Antibody variants against a Rhodococcus STAS domain

An arginine stood out on this surface of a STAS domain-containing protein from Rhodococcus. It offered a binder both a positive charge and a long aliphatic stem, and it lay at the start of a largely nonpolar helical stretch flanked by loops. The binder was an antibody Fv. All structures and outcomes here came from a structural model, so they are plausible predictions that no experiment has checked.

Target sequence: MESYTPSYAVLRLAGELDMGQRVELVHALDRLLLVGTDIHVDLSGVTFMSSGVANAVVDAAGRGNNRIRLFAPTRAVSMIFQALGASELIAGDATSTADALGA

Starting antibody: VH: QVQLKQSGPGLVQPSQSLSITCTVSGFSLTEYFVHWVRQSPGKGLEWLGVILNNGNTLYNTPFTSRLSINKDNSKSQVFFKMNSLQSNDTAIYYCARSNVFKKDAEDYWGQGTLVTVSA VL: DILLTQSPVILSVSPGERVSFSCRASQSVSSHLHWYQQRTNGSPRLLIKYASTLMDGIPSRFSGSGSGTDFTLSINSVESEDIADYYCQQDYQQDATFGAGTKLELK

Backbone model:
Amino acid sequence: MESYTPSYAVLRLAGELDMGQRVELVHALDRLLLVGTDIHVDLSGVTFMSSGVANAVVDAAGRGNNRIRLFAPTRAVSMIFQALGASELIAGDATSTADALGA
Amino acid sequence: QVQLKQSGPGLVQPSQSLSITCTVSGFSLTEYFVHWVRQSPGKGLEWLGVILNNGNTLYNTPFTSRLSINKDNSKSQVFFKMNSLQSNDTAIYYCARSNVFKKDAEDYWGQGTLVTVSA
Amino acid sequence: DILLTQSPVILSVSPGERVSFSCRASQSVSSHLHWYQQRTNGSPRLLIKYASTLMDGIPSRFSGSGSGTDFTLSINSVESEDIADYYCQQDYQQDATFGAGTKLELK
Repeated sequence: MESYTPSYAVLRLAGELDMGQRVELVHALDRLLLVGTDIHVDLSGVTFMSSGVANAVVDAAGRGNNRIRLFAPTRAVSMIFQALGASELIAGDATSTADALGA
Repeated sequence: QVQLKQSGPGLVQPSQSLSITCTVSGFSLTEYFVHWVRQSPGKGLEWLGVILNNGNTLYNTPFTSRLSINKDNSKSQVFFKMNSLQSNDTAIYYCARSNVFKKDAEDYWGQGTLVTVSA
Repeated sequence: DILLTQSPVILSVSPGERVSFSCRASQSVSSHLHWYQQRTNGSPRLLIKYASTLMDGIPSRFSGSGSGTDFTLSINSVESEDIADYYCQQDYQQDATFGAGTKLELK
């Protein structure tokens, strides 16, 4: 799910993200990277993320030169990114609510 | 076979430090996380913190200033240290493993270490 | 922090009876709710992860259900080896919390 503001785009993710969702996620991130704005990924609805999906997000962030930021991860998702050494992608307040990012 | 074995019970004087070693077998510390949980009559089960497969740590907020978790992957050991103990820190301390990449909760636990803080 | 309220405090039953344990969260934890058994002098033993997934080696008489704020652990025919304390845990937030437990005892 995607939305835009004047300063950034929002990609809202939900549910369990496994290898079946990796291709769709990568395509969405790549489309948003072409827009040129910062990309805020709302993780508040994500209950699980496989290592393959999480690595795909890390890879996209590298292509985007720090324009991708992760917001409101659950504990499990936050630990996944921290375990990959990618905690810098998580916005400064990892407990921010989905309401701050909109719908 | 998966095992977590903890160093034996301790008597600690007030304001001193607690150290517990959790020695693991049957799995690699480069693949699993190790949590620390304590159990006391007053507060029940409390999650204290975790060391991740890559060595990063997360601590429960009230313990951030006095808790330190480290490990040595080659020795299969996790080291728990808590400073400035008081009488309400008397509890059984457990280590337990998990791996969120496998959707695991804390599936295997150590035998527990009784820690008594003298009055 | 998310408060987990377990009820009742004590369940007294006869062997073969069905029992249910309640765990209610002060706010939604989605499905990030786990159930543990602790026998006297034992360590916690994970029974059910993510509300309803039975762990390997746990008898099929155990089951879990619920999501959001209301969760139930059930034993469909209690056996004497099931006498223990039962705890729920949420790990939806970073500071995971446990319920105070429900004691299962024989009449």

The prefixes H: and L: mark the antibody's heavy and light chains, and residues without a prefix belong to the target. Numbering runs sequentially along each chain and follows no antibody convention. Each mutant carried one swap and was compared with the incumbent, the best design up to that point.

In the starting model, CDR-L3 and the framework residue H:Trp47 gathered around that arginine, Arg75. The heavy-chain loops covered the helix from Met79 to Ala83, with CDR-H3 also reaching Ser51, Phe48 and Glu16. CDR-L1 met the loop bearing Thr47.

1. L:H32M, in CDR-L1, came out far ahead in the prediction. L:His32 had rested against Thr47 and hydrogen-bonded to its backbone. Methionine kept the packing without the bond, while H:Val50 lost touch with Met79. The remaining contacts did not account for so large a gain, though a flexible, nonpolar chain may have fitted beside the threonine more easily than a rigid, polar ring. This mutant became the incumbent.

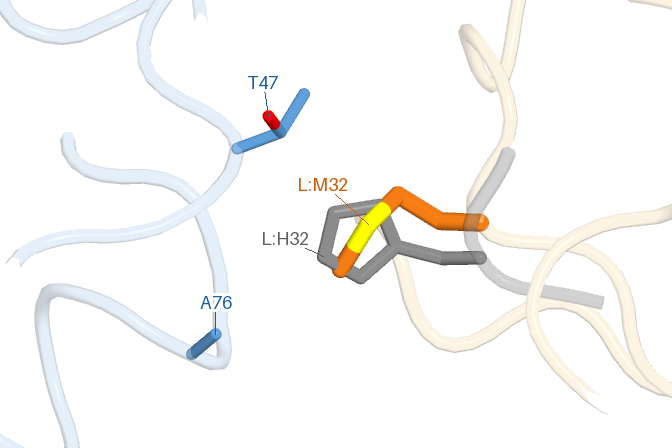
The L:H32M swap near Thr47 and Ala76, with the old side chain in gray, the new one in orange and target residues in blue. Dashes in these pictures mark polar contacts in a single prediction; a bond that most other predictions lack is treated as absent in the text.

2. H:N54H, in CDR-H2, was predicted to be deleterious. H:Asn54 had packed against Ala83 and hydrogen-bonded to the backbone of both Gln82 and Ala83, near the end of the helix. Histidine held on to Ala83 but lost the bond to Gln82, as did the neighboring H:Asn56. Packing of H:Leu52 on Ala83 and of H:Leu58 on Met79 also disappeared. Backbone carbonyls at a helix end often lack partners, and a compact amide probably served them better than a ring. Asparagine stayed.

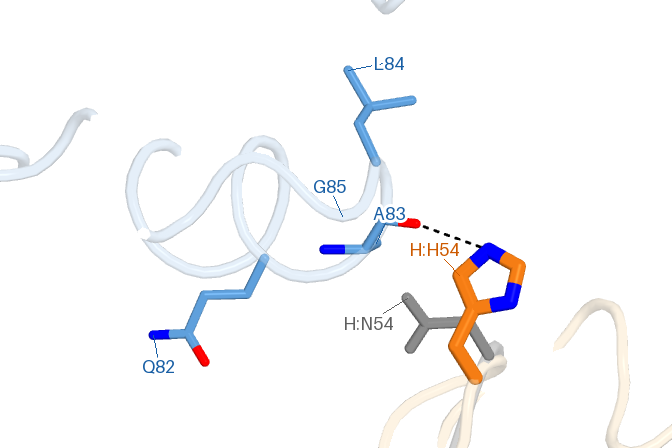
H:N54H beside Gln82, Ala83, Leu84 and Gly85.

3. H:N54F, at the same position, fell far behind in the prediction. The model could not place this mutant on the target with confidence, so there were no new contacts to read. Phenylalanine is bulkier than histidine and has no side-chain hydrogen-bond donor. Together, these swaps suggested that the helix end favored a small, polar partner.

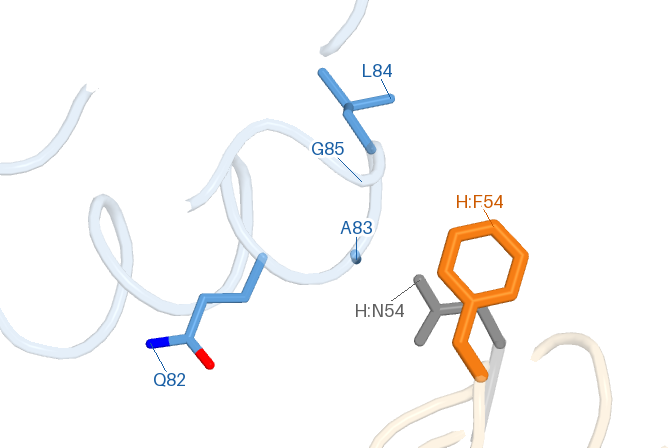
H:N54F shown with the target stretch from Gln82 to Gly85.

4. L:Y92H, in CDR-L3, was inferior by the score. In the incumbent, L:Tyr92 lay against Thr74, hydrogen-bonded to the backbone of Ser44 and made a main-chain hydrogen bond with Arg75. Histidine preserved the Thr74 and Arg75 contacts but dropped the link to Ser44, and H:Val50 regained Met79. The shorter ring presumably could not span the distance that the tyrosine hydroxyl had covered, so tyrosine was retained.

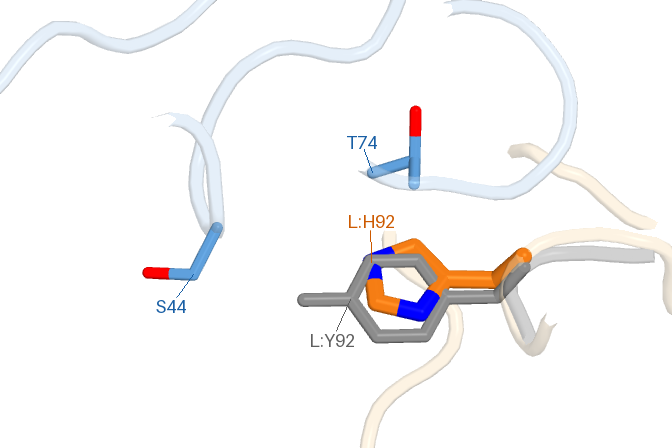
L:Y92H with Ser44 and Thr74.

5. L:Q94V, also in CDR-L3, was predicted to be neutral. L:Gln94 had bonded to Arg75 through its own backbone, an interaction that survived the change of side chain. Valine added packing against the arginine, and H:Glu106 formed a salt bridge with it as well. These additions brought no clear advantage, a reminder that a richer set of contacts need not mean a better design. The incumbent kept its glutamine.

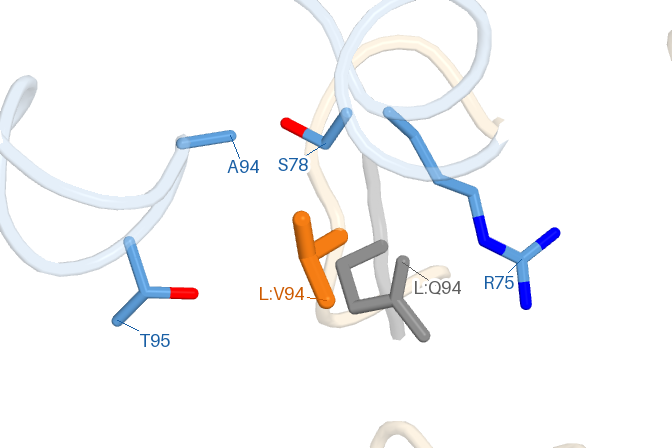
L:Q94V in the vicinity of Arg75 and Ser78.

6. H:L52V, in CDR-H2, came out about level with the incumbent in the prediction. Valine packed against Gln82 and Ala83, just as leucine had. Around it, H:Val50 picked up Met79, H:Asn56 settled against Gln82 and H:Leu58 reached Ser78, while L:Gln94 lost its backbone bond to Arg75. A somewhat smaller aliphatic side chain seemed to be tolerated, perhaps because these shifts offset one another. The swap was not carried forward.

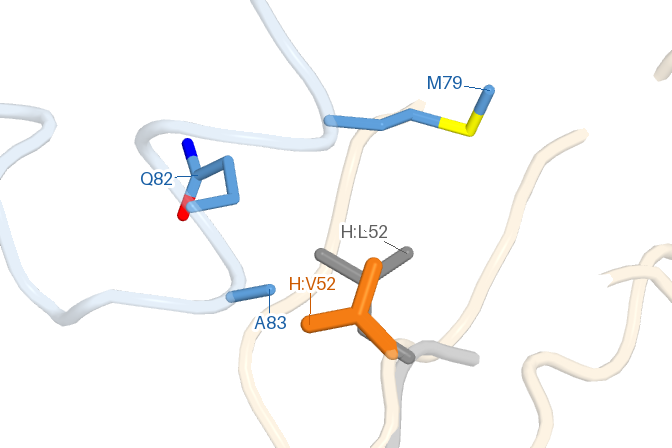
H:L52V facing Met79, Gln82 and Ala83.

7. H:F101M, in CDR-H3, was expected to reduce affinity. The ring of H:Phe101 had covered Ser51, Ile80 and Ala83, whereas methionine touched only Ile80. Both side chains are hydrophobic, so the difference probably lay in shape: a broad ring could bridge neighboring helical surfaces that a narrow chain left uncovered. Phenylalanine remained.

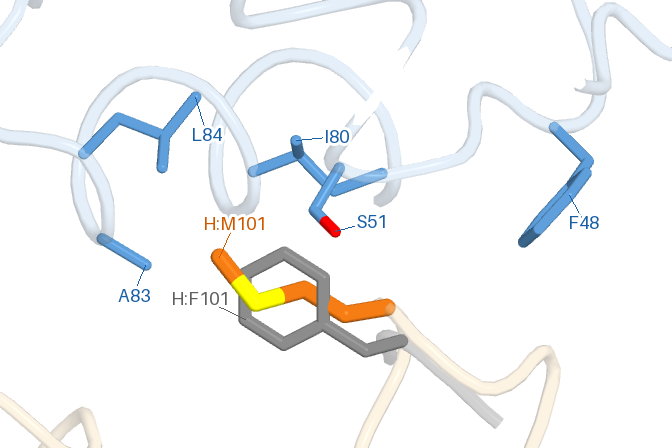
H:F101M among Phe48, Ser51, Ile80, Ala83 and Leu84.

8. H:K103Y, further along CDR-H3, was predicted to be strongly deleterious. H:Lys103 had formed a salt bridge with Glu16 and packed against both that residue and Phe48. Lysine suited such a spot, with a hydrocarbon stem for the aromatic ring and a charged tip for the carboxylate. The tyrosine mutant yielded no reliable binding pose. Lost charge, added bulk or both could have been responsible, and the lysine was kept.

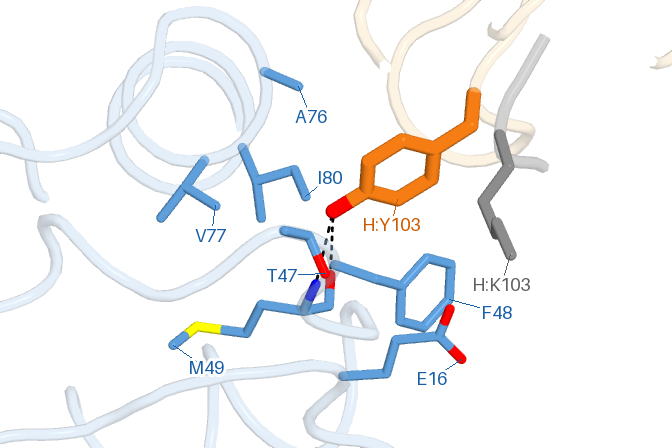
H:K103Y with nearby target residues, including Glu16, Thr47, Phe48 and Ile80.

9. L:D91Y, in CDR-L3, was expected to enhance affinity. L:Asp91 had packed against Arg75 and formed a salt bridge with it. Tyrosine gave up the charge pairing but stayed against the arginine and extended to Met79, which H:Leu58 no longer touched. Aromatic rings can lie favorably along both arginine and methionine, and burying one costs less than stripping water from a carboxylate. That broader packing probably outweighed the salt bridge. The new incumbent carried L:H32M and L:D91Y.

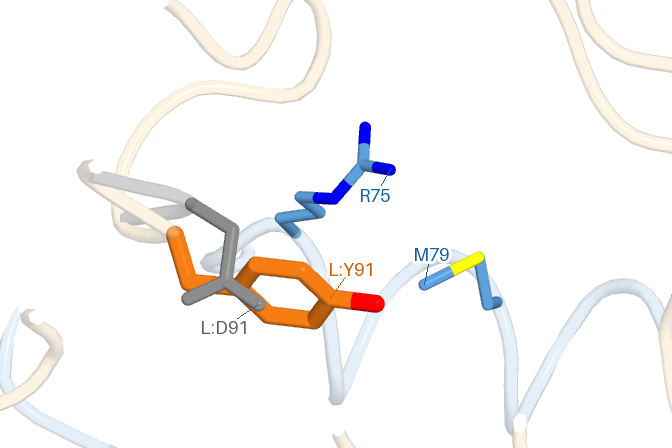
L:D91Y next to Arg75 and Met79.

10. H:L52F, back in CDR-H2, was far inferior by the score. H:Leu52 now touched Met79 as well as Gln82 and Ala83, and phenylalanine met the same residues. The only contact lost was elsewhere, a hydrogen bond from H:His35 to Arg75, which hardly explained a drop of this size. Since valine had been tolerated earlier, the ring may have been too large to sit comfortably against the helix. Leucine stayed.

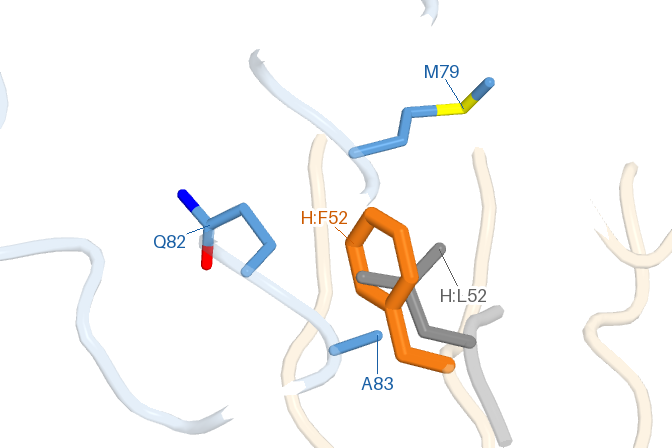
H:L52F against the helix at Met79, Gln82 and Ala83.

11. L:Y91N, at the recently changed CDR-L3 position, was expected to reduce affinity sharply. Where L:Tyr91 had lain against Arg75 and Met79, the asparagine mutant gave no trustworthy arrangement of the complex. Asparagine offered neither the charge of the original aspartate nor the broad face of tyrosine. The position apparently needed one of these ways to engage Arg75, with the ring preferred, and tyrosine remained.

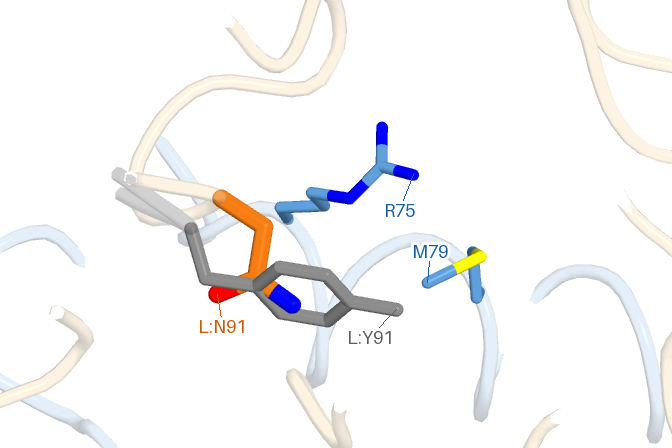
L:Y91N laid onto the incumbent's pose, with Arg75 and Met79.

12. L:Q94D, in the same loop, came out far behind in the prediction. L:Gln94 had maintained its backbone bond to Arg75, but the aspartate mutant could not be docked with any certainty. An acid near an arginine might have looked attractive, yet a short carboxylate pays heavily for burial unless it meets its partner at the right geometry. Given the earlier tolerance of valine, the charge or an altered loop shape was a plausible cause. Glutamine was retained.

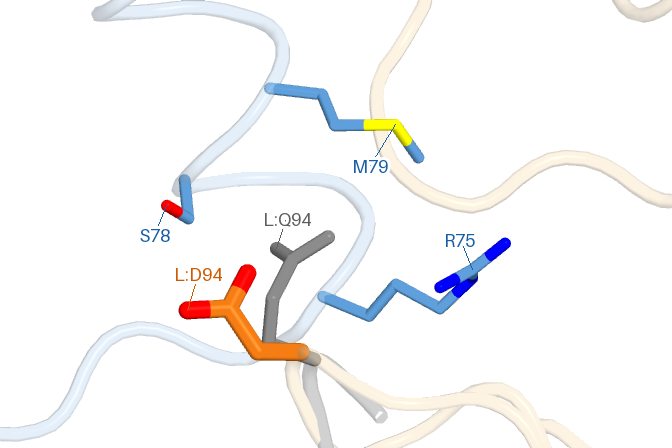
L:Q94D superimposed on the incumbent's pose, near Arg75, Ser78 and Met79.

13. H:F33W, in CDR-H1, was predicted to be deleterious. H:Phe33 had sat on Met79 and Ala83, and tryptophan kept both while adding Ile80. However, H:Leu52 and H:Val100 lost their contact with Met79, although H:Leu58 recovered its own. The larger ring may have gained its reach by crowding well-placed neighbors. The incumbent was unchanged.

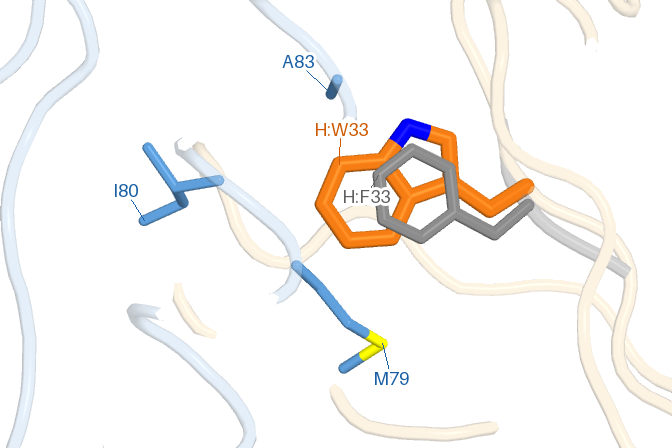
H:F33W over Met79, Ile80 and Ala83.

14. L:Y50F, in CDR-L2, was inferior by the score. L:Tyr50 had only grazed Thr47 and Ala76, and phenylalanine made no consistent contact with the target. Elsewhere, H:Leu58 returned to Met79. Such faint contacts left the result largely unexplained, though the hydroxyl may have suited this partly exposed rim or supported nearby antibody residues. Tyrosine stayed.

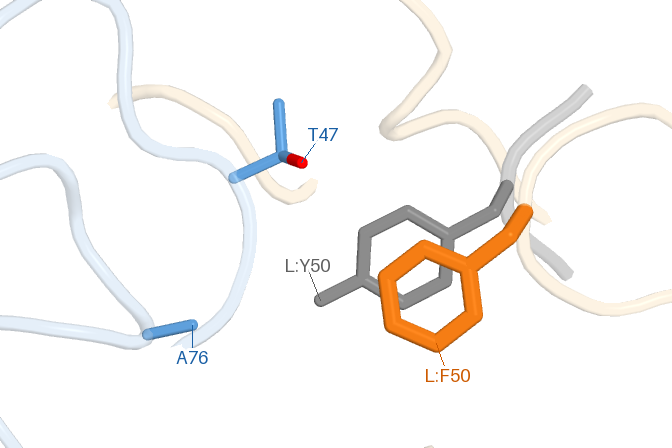
L:Y50F near Thr47 and Ala76.

15. L:S30L, in CDR-L1, was predicted to be beneficial. L:Ser30 had merely brushed Thr47, whereas leucine packed against both Thr47 and Gly45. Glycine leaves the backbone open to close approach, and the longer nonpolar side chain probably covered loop surface that serine could scarcely reach. This mutant became the incumbent.

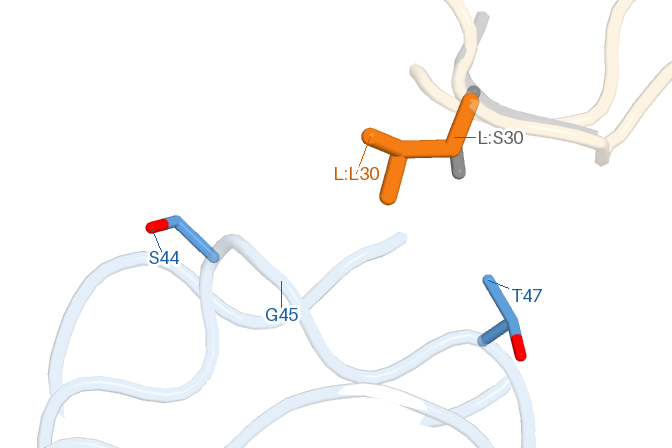
L:S30L beside the loop containing Ser44, Gly45 and Thr47.

The best design overall combined L:S30L, L:H32M and L:D91Y with an unchanged heavy chain. It came out far ahead of the starting antibody in the prediction, and its interface was modelled with confidence.

Final antibody: VH: QVQLKQSGPGLVQPSQSLSITCTVSGFSLTEYFVHWVRQSPGKGLEWLGVILNNGNTLYNTPFTSRLSINKDNSKSQVFFKMNSLQSNDTAIYYCARSNVFKKDAEDYWGQGTLVTVSA VL: DILLTQSPVILSVSPGERVSFSCRASQSVLSMLHWYQQRTNGSPRLLIKYASTLMDGIPSRFSGSGSGTDFTLSINSVESEDIADYYCQQYYQQDATFGAGTKLELK

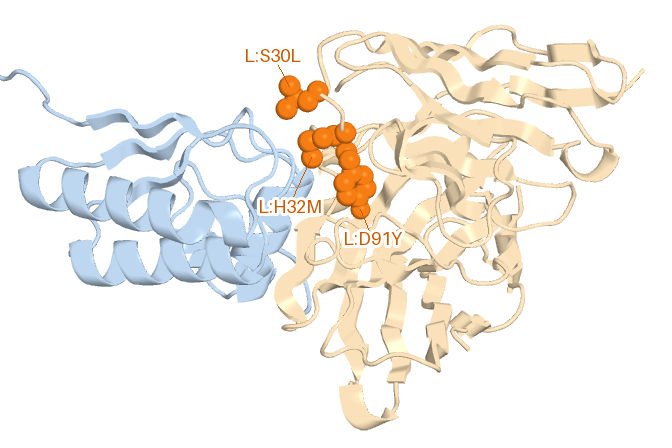
The whole final complex, with the target in pale blue, the antibody in pale orange and the side chains that differ from the start as orange spheres.

Taken together, the predictions favored nonpolar coverage of the target's helix and adjoining loop, held by a few well-placed polar contacts. Around Arg75 and Met79, they favored tyrosine at L:91, along with a tyrosine at L:92 long enough to reach Ser44. The loop at Gly45 and Thr47 was best served by leucine at L:30 and methionine at L:32, with the hydroxyl of L:Tyr50 kept nearby. The helical face from Met79 to Ala83 suited phenylalanine at H:33 and H:101 and a modest aliphatic residue at H:52. The helix end called for a small hydrogen-bond donor at H:54, and Glu16 and Phe48 for the charge and long stem of H:Lys103.

The swaps to avoid, by the same predictions, were rings at H:52, H:54 or H:103, a larger ring at H:33, and a narrow chain at H:101. Near Arg75, a small neutral amide at L:91 and an aspartate at L:94 were both strongly disfavored, although L:94 accepted either glutamine or valine.